Scientist: An arginine sits on a loop of this target, the fungal PBDC1 homolog, near helices bearing aromatic and aliphatic side chains. What would suit such a site?

The target sequence is: MSLTQQIDPDNVPNYEDMEKQFAVKAVQHMTVYWSILEKLPGSRLRLTRLDDQIFEHFKREFPDFDPAQELDEDAMKSKQGKEKWRKFSMAYEKGDNKIEDYNFGTMLRKSPKTEYGEKETIFAVRMQFYAIEIARNRAGLNDWIYENAQKEQKKS

The starting binder, a nanobody, is: QVQLVESGGGSVQAGGSLRLSCAASGSDIIGLTMGWFRQAPGKEREGVAALLSVSGSTYYANSVKGRFTVSLDNAKNTVYLQMNSLKPEDTALYYCAAAGDPFDPSLSPSSYDYWGQGTQVTVSA

This is the structural model for those sequences.
């Protein structure tokens, strides 16, 4: 609970509580997403009701982004990168374009060529995840996950 | 676009059972969140149950817990609502809904993008 006009000391999480809450939510989201990719090719997947809008918006604001390449984490974490992503994400905060989880945390693979892993994964905001993963999915770059899961089913 | 068609409604005496079906086309339900809703005369549409299809996790309104069960059949692209121990207050038009967000189930109608036409359930005292 927080009164909008005051900072509530009981709602200012300590370091351990923040890390634990973020990790639980991000792992839950990552687990669901990976499960979906194993059961449906990413190229046929929708992640939001606004995927078309997010995809076009992302291409306009990040015209040099190549979904096949490893993410430039330093650029994303730079002052300019953080502000650009904040502006991008805020487009989905309110109104007809609202996405309820637009600013929640999640895990994002650095490259579409790897599984989730300790060194292959970064923390991201949901709108960064949607922009990048929609682009990866539409480029077919995640379809190998489904294909591998199908091969494992046949071995059973 | 997802198209949803409900069936299985009807009239039953209190204490009876009905099974509703929701056949989906246009998309695989495994990549969706599915919900069941109902609207009684003079009331707002309310959430009854939700299903996160990929995991099979289910969520229920308190008024139906222990009496209603959601399930799915991926081969038929169909979601079911088994309704047991029916009460007159369960009388409503029942709707199937699907969300374009496959991550979080919701009992709020505003979270759902696709809707069926509804099937009437009537429970006599």
């Amino acid at each position: 609970m927080s009164l909008t006009q005051q900072i509530d000391p009981d709602n200012v999480p300590n370091y351990e509580d923040m890390e634990k809450q973020f990790a639980v939510k991000a792992v839950q989201h990552m687990t669901v997403y990976w499960s979906i990719l194993e059961k449906l090719p990413g190229s046929r997947l929708r992640l939001t009701r606004l995927d078309d809008q997010i995809f076009e918006h992302f291409k306009r604001e990040f015209p040099d982004f190549d979904p096949a390449q490893e993410l430039d984490e330093d650029a994303m974490k730079s002052k300019q990168g953080k502000e650009k992503w904040r502006k991008f994400s805020m487009a989905y905060e309110k109104g007809d374009n609202k996405i309820e989880d637009y600013n929640f945390g999640t895990m994002l693979r650095k490259s579409p060529k790897t599984e989730y892993g300790e060194k292959e994964t970064i923390f991201a905001v949901r709108m960064q995840f949607y922009a990048i993963e929609i682009a990866r999915n539409r480029a077919g770059l995640n379809d190998w996950i489904y294909e591998n899961a199908q091969k494992e089913q046949k071995k059973s | 676009q997802v198209q949803l068609v409900e069936s299985g409604g009807g009239s039953v005496q209190a204490g009876g059972s009905l099974r509703l079906s929701c056949a989906a086309s246009g998309s695989d339900i495994i990549g969706l969140t599915m919900g069941w809703f109902r609207q009684a005369p003079g009331k707002e549409r309310e959430g009854v149950a939700a299903l996160l299809s990929v995991s099979g996790s289910t969520y229920y309104a308190n008024s139906v817990k222990g009496r209603f069960t959601v399930s799915l059949d991926n081969a038929k692209n169909t979601v079911y609502l088994q309704m047991n121990s029916l009460k007159p207050e369960d009388t409503a038009l029942y709707y199937c809904a699907a969300a374009g967000d496959p991550f979080d189930p919701s009992l709020s109608p505003s979270s759902y993008d696709y809707w069926g036409q509804g099937t009437q359930v009537t429970v006599s005292a």

Colleague: We can take it trial by trial, numbering each chain sequentially. The structures and binding effects, however plausible, are all computed rather than measured.

Scientist: The first mutation is I30W in the binder's CDR1. The starting design has no reliable pose, so I30 has no known partner. Explain briefly how this changes binding.

Colleague: It is predicted to erode binding. The pose stays uncertain, leaving no contacts to explain why, and the starting design remains the current lead.

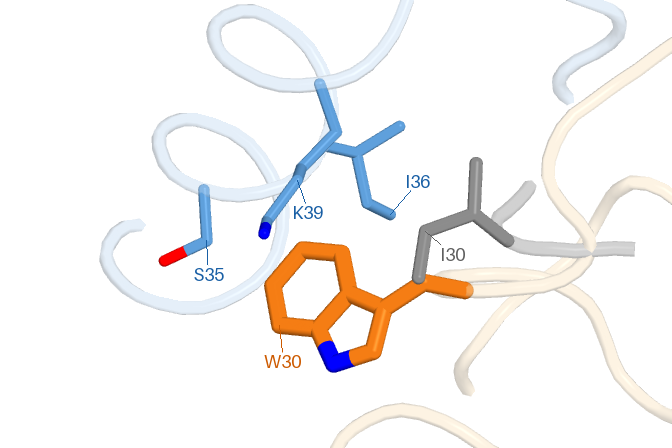
I30W near target S35, I36 and K39, with the old side chain gray, the new one orange and the target's residues blue. Throughout, dashed lines are the polar contacts of just the one model drawn; some don't hold up in repeat predictions, and the text doesn't count them.

Scientist: D28T removes a negative charge from CDR1, again at a residue without defined contacts. Which direction does binding move?

Colleague: Downward: predicted binding deteriorates. There is still no dependable pose to interpret, and D28 stays.

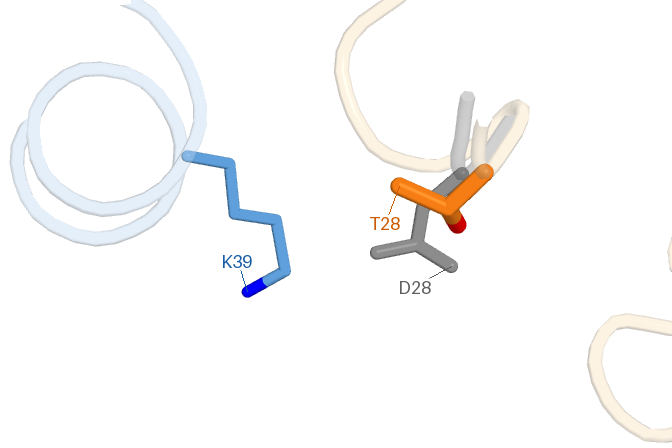
D28T near target K39, with the old binder laid onto the new pose.

Scientist: G100Y and D104N both alter CDR3, where neither original residue has an established partner. Is the interaction likely to be reinforced?

Colleague: Yes, greatly, according to the prediction, and this becomes the current lead. A defined pose appears, with Y100 against target R46 and N104 hydrogen-bonded to target D101. Tyrosine offers packing surface that glycine lacks, while asparagine can donate a hydrogen bond to a carboxylate that aspartate would repel. Either or both could account for the gain.

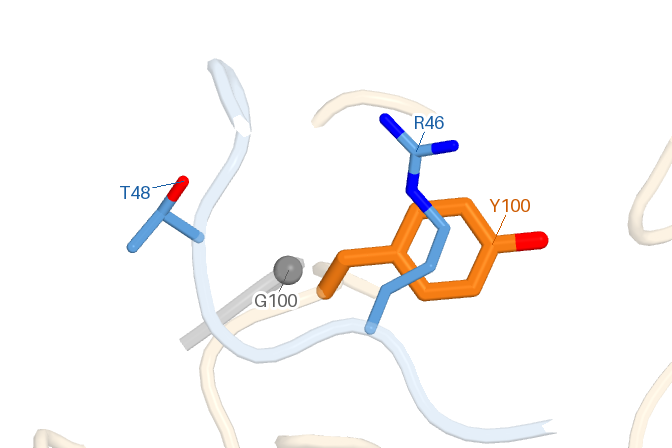
G100Y with target R46 and T48.

Scientist: The binder's G31, in CDR1, only grazes target L40, L45 and R46. What's G31V likely to do to binding?

Colleague: Likely diminish it sharply. The model no longer settles on a pose. Valine might seem suited to those leucines, but its branched side chain may crowd this spot or disturb the loop's shape. Glycine stays.

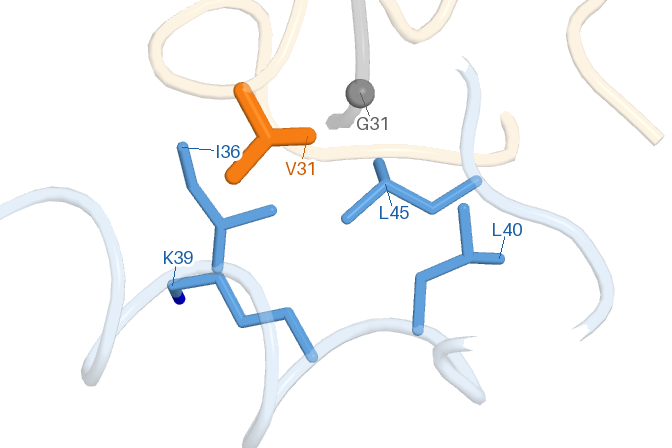
G31V with target I36, K39, L40 and L45.

Scientist: Take S53R, Y100W and D101V together. The binder's S53, in CDR2, has no consistent contact, Y100 rests on target R46, and the binder's own D101 brushes target L47. Do they hurt or help?

Colleague: They hurt predicted binding badly and are dropped. No reliable pose remains. Adding a positive charge and removing a negative one may be unwelcome near the target's arginines, or tryptophan may be too bulky, but the effects can't be separated.

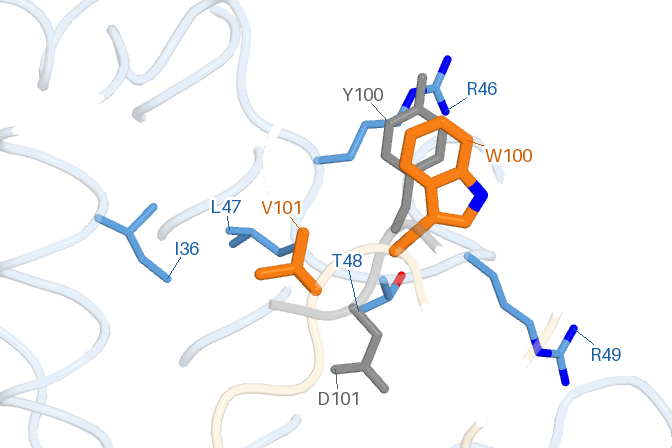
Y100W and D101V with target I36, R46, L47, T48 and R49.

Scientist: How do Y100Q and P102V change binding? Y100 lies against target R46, and the binder's P102 against target I36 and L47.

Colleague: They erode it severely in the prediction, so the current lead stands. The pose becomes uncertain. Glutamine offers less nonpolar surface than tyrosine, and valine lacks the ring with which proline restrains the backbone. Either loss could unsettle CDR3.

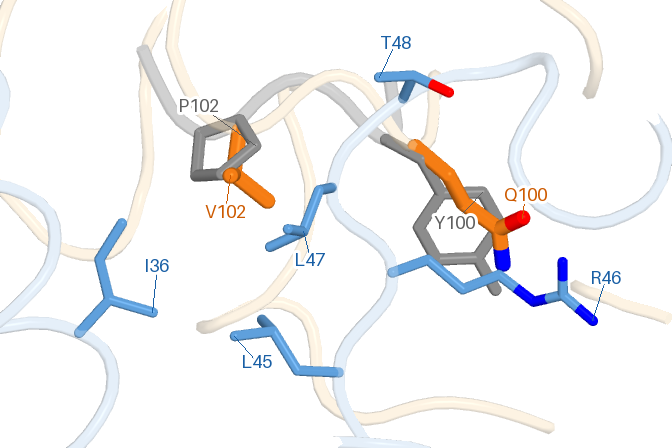
Y100Q and P102V with target I36, L45, R46, L47 and T48.

Scientist: G31P and Y100I replace the glycine skimming target L40, L45 and R46, and the tyrosine on R46. Which way does binding go?

Colleague: Upward: predicted binding improves, and both enter the current lead. P31 packs against target L40 and L45, while I100 reaches T48 and R49 as well as R46. The binder's F103 also gains contact with target I36. Isoleucine may fit well along the nonpolar stems of the arginines, and proline may suit the loop better than valine, though neither can be credited alone.

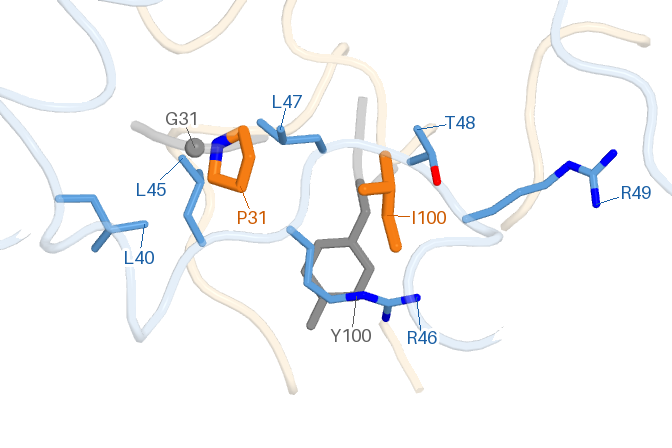
Y100I and G31P with target L40, L45, R46, L47, T48 and R49.

Scientist: Consider S55G, I100M and N104T. The binder's S55, in CDR2, has no regular partner, I100 touches target R46, T48 and R49, and N104 hydrogen-bonds to target D101. Are these likely to reinforce the interaction?

Colleague: No, they likely undermine it heavily, and none is kept. The model loses its defined pose. Methionine is more flexible than isoleucine, and threonine may not reach the target's aspartate, but the glycine could contribute too.

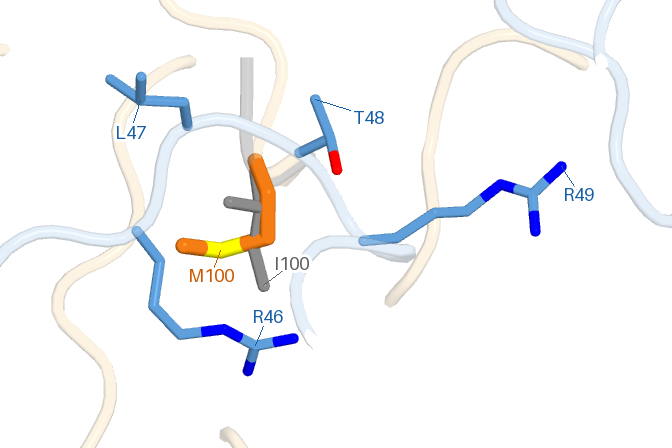
I100M with target R46, L47, T48 and R49, the variant laid onto the earlier design's pose.

Scientist: In CDR2, V54 leans on target I36, and its backbone hydrogen-bonds to target K39. What's V54A likely to do?

Colleague: Likely enhance binding, so alanine joins the current lead. A54 keeps both contacts, and a backbone hydrogen bond needs no particular side chain. Elsewhere, the binder's F103 loses its contact with target I36. These contacts don't explain the improvement.

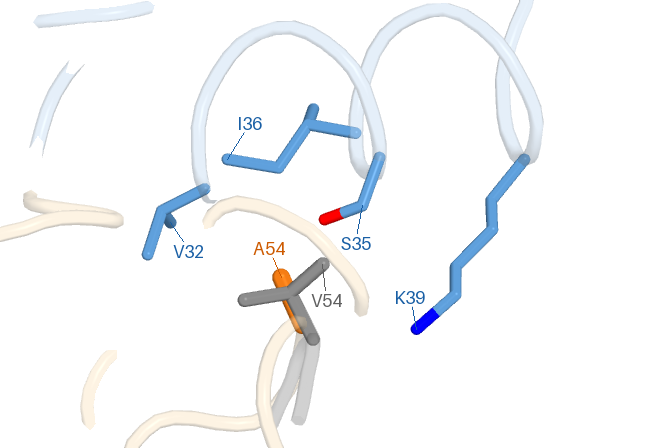
V54A with target V32, S35, I36 and K39.

Scientist: P31D and P102I replace two binder prolines, the first now resting on target L45 and the second on target I36 and L47. Say whether they hurt or help.

Colleague: They hurt, with a large predicted loss, and both prolines stay. No pose can be trusted. Aspartate would put a charge beside a leucine, and both substitutions free the backbone, so chemistry or loop shape could be responsible.

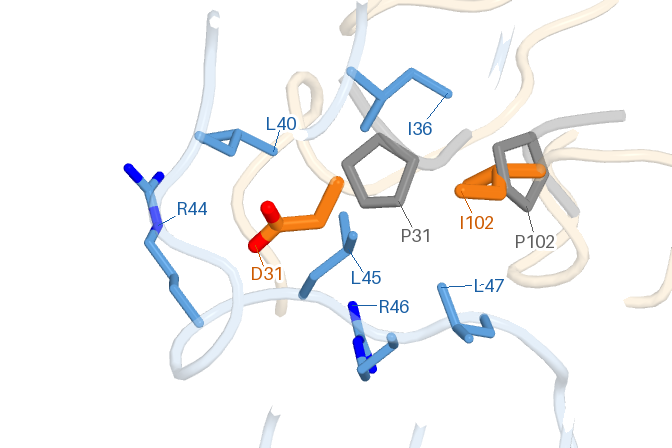
P102I and P31D with target I36, L40, R44, L45, R46 and L47.

Scientist: Now I30T, P31S and F103W. I30 lightly touches target I36, K39 and L40, and P31 meets L45. F103 nestles among target H29, V32, Y33, L47, F129 and Y130. How does binding change?

Colleague: It is expected to erode sharply, leaving the current lead in place. The binder has no settled position. F103 occupies a largely aromatic, nonpolar pocket that tryptophan may overfill, although making CDR1 more polar could also be costly.

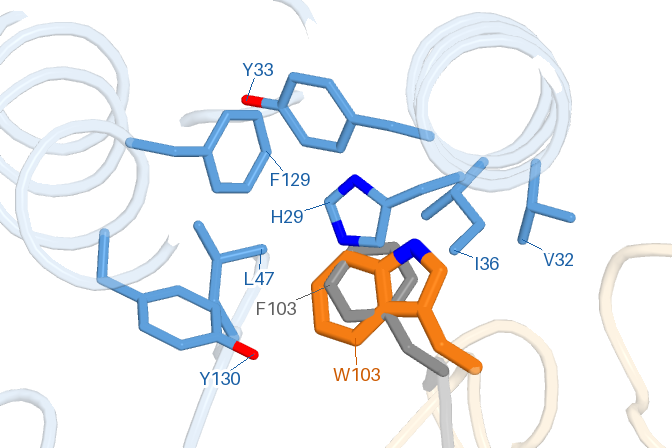
F103W with target H29, V32, Y33, I36, L47, F129 and Y130.

Scientist: P31G and A54V restore two original residues, alongside L32Y in CDR1. P31 contacts target L45, and the binder's L32 has no steady partner. A54 touches target I36 and bonds to K39 through its backbone. What is the direction of any change?

Colleague: Upward: computed binding improves, making this the current lead. G31 only grazes the target, and Y32 has no steady partner either. V54 keeps the backbone bond and packs against target S35, I36 and K39. The binder's L52 now meets target V32, and the backbones of its S110 and S111 hydrogen-bond to target R49. N104 loses its packing against target D101 but keeps the hydrogen bond.

Scientist: Why would undoing earlier mutations help?

Colleague: The reversals themselves may not. Tyrosine could reshape the loops indirectly, changing which residues fit best elsewhere, but no trial tests it alone.

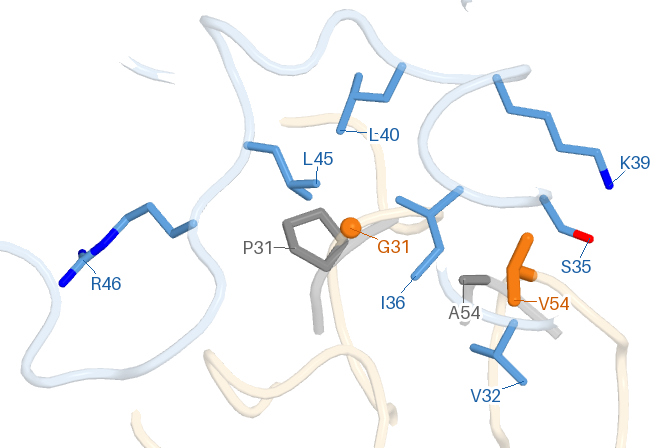
A54V and P31G with target V32, S35, I36, K39, L40, L45 and R46.

Scientist: N104Q lengthens the side chain that hydrogen-bonds to target D101 by one carbon. Is the interaction likely to be reinforced?

Colleague: No, it is likely undermined, and by a lot, so asparagine stays. Q104 loses the hydrogen bond and only brushes target D101, F104 and R126. The binder's I30 gains packing on target L40, but the binder's D101 moves close to the target's D101, pairing like charges. Target R49 also loses its hydrogen bonds to binder S110 and S111 and its salt bridge to binder D113. The extra length seems to shift CDR3, so retaining an amide isn't enough.

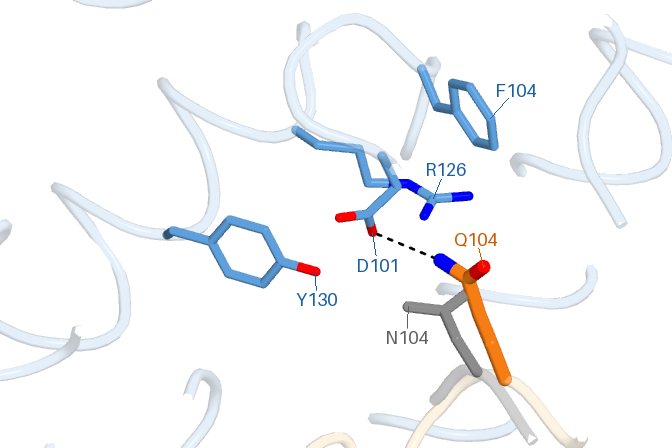
N104Q with target D101, F104, R126 and Y130.

Scientist: What are I30N, L52I and N104G likely to do? I30 lies against target K39, L52 against target V32, and N104 bonds to target D101.

Colleague: Likely diminish binding greatly, so they are discarded. The pose is no longer defined. Glycine has no side chain to make that hydrogen bond, a plausible cause, though a polar residue at 30 or altered branching at 52 may also spoil the packing.

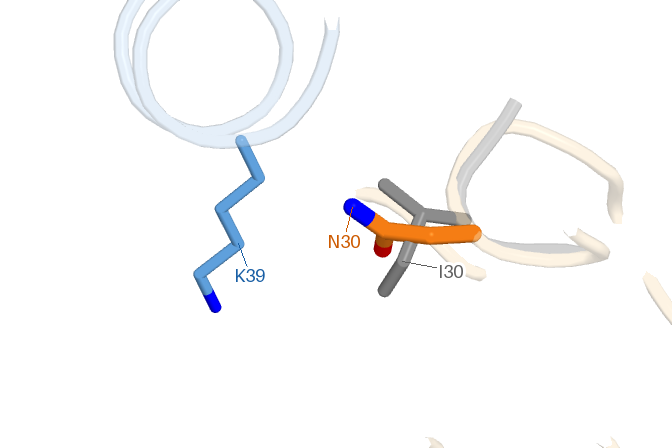
I30N with target K39, the variant laid onto the earlier design's pose.

Scientist: G31D and D113N add a charge to CDR1 and remove one from CDR3. G31 skims target L40, L45 and R46, while D113 packs against target R49 and forms a salt bridge with it. Do they hurt or help?

Colleague: They hurt predicted binding severely, and neither is carried forward. No convincing pose emerges. Neutral asparagine can't make the salt bridge, and aspartate at 31 would sit near two leucines. Either could explain the loss.

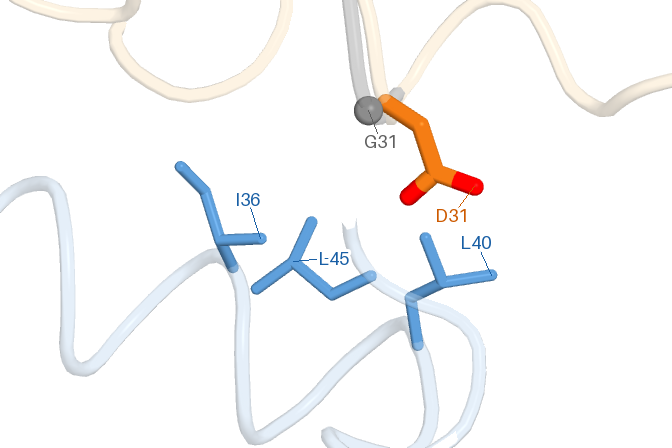
G31D with target I36, L40 and L45, the variant laid onto the earlier design's pose.

Scientist: Explain how P102L and N104M change binding. The proline sits on target I36 and L47, and the asparagine bonds to target D101.

Colleague: They erode modelled binding steeply, and the current lead holds. The pose is unresolved. Leucine is nonpolar but can't restrain the loop as proline does, and methionine offers the carboxylate no hydrogen-bond donor. Both may matter.

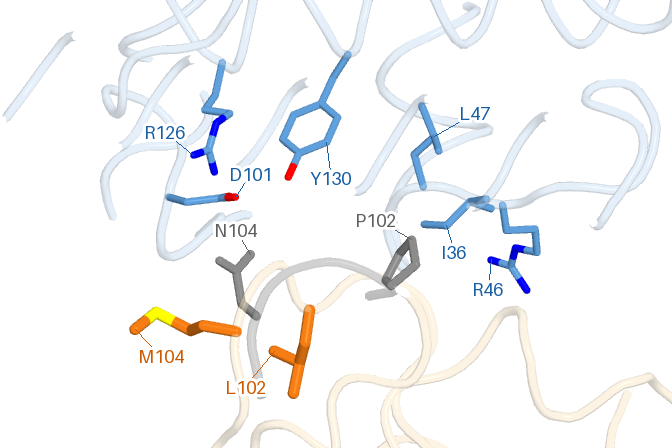
N104M and P102L with target I36, R46, L47, D101, R126 and Y130, the variant laid onto the earlier design's pose.

Scientist: P102M, F103L and N104R replace the proline on target I36 and L47, the phenylalanine in the aromatic pocket, and the partner of target D101. Which way does binding move?

Colleague: Downward: predicted binding deteriorates greatly, with no reliable pose, so these are dropped. Arginine could in principle pair with the target's aspartate, but may be too long here. Losing proline's rigidity and phenylalanine's flat ring clouds that inference.

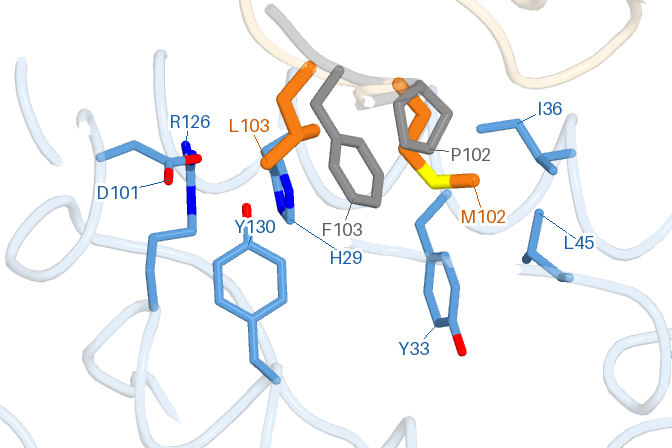
F103L and P102M with target H29, Y33, I36, L45, D101, R126 and Y130, the variant laid onto the earlier design's pose.

Scientist: Which design is best overall?

Colleague: The one from the P31G, L32Y and A54V trial. It differs from the start by L32Y, G100I and D104N, and has a confidently modelled interface and far better predicted binding.

Its sequence is: QVQLVESGGGSVQAGGSLRLSCAASGSDIIGYTMGWFRQAPGKEREGVAALLSVSGSTYYANSVKGRFTVSLDNAKNTVYLQMNSLKPEDTALYYCAAAIDPFNPSLSPSSYDYWGQGTQVTVSA

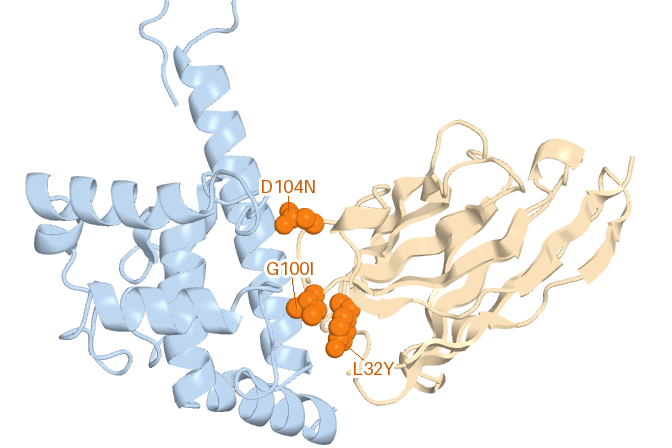
The final complex, with the target pale blue, the binder pale orange and side chains that differ from the start as orange spheres.

Scientist: So what does this target want from a binder?

Colleague: The predictions favor an interface carried mainly by CDR3. Isoleucine at 100 lies along target R46, T48 and R49, proline at 102 covers I36 and L47, and phenylalanine at 103 fills the aromatic pocket. Position 104 favors asparagine, a short, neutral donor for target D101. Aspartate at 113 and the backbone at 110 and 111 engage target R49.

Around that core, they favor nonpolar support from binder I30, L52 and V54 along the target helix bearing V32, I36 and K39. Alanine is also accommodated at 54, as is glycine or proline at 31, and the best design carries tyrosine at 32.

They argue most directly against valine at 31 and glutamine at 104, and, in the starting design, against I30W and D28T. Aspartate at 31 and replacements of P102, F103 or D113 also look risky, though that evidence comes only from combined mutations.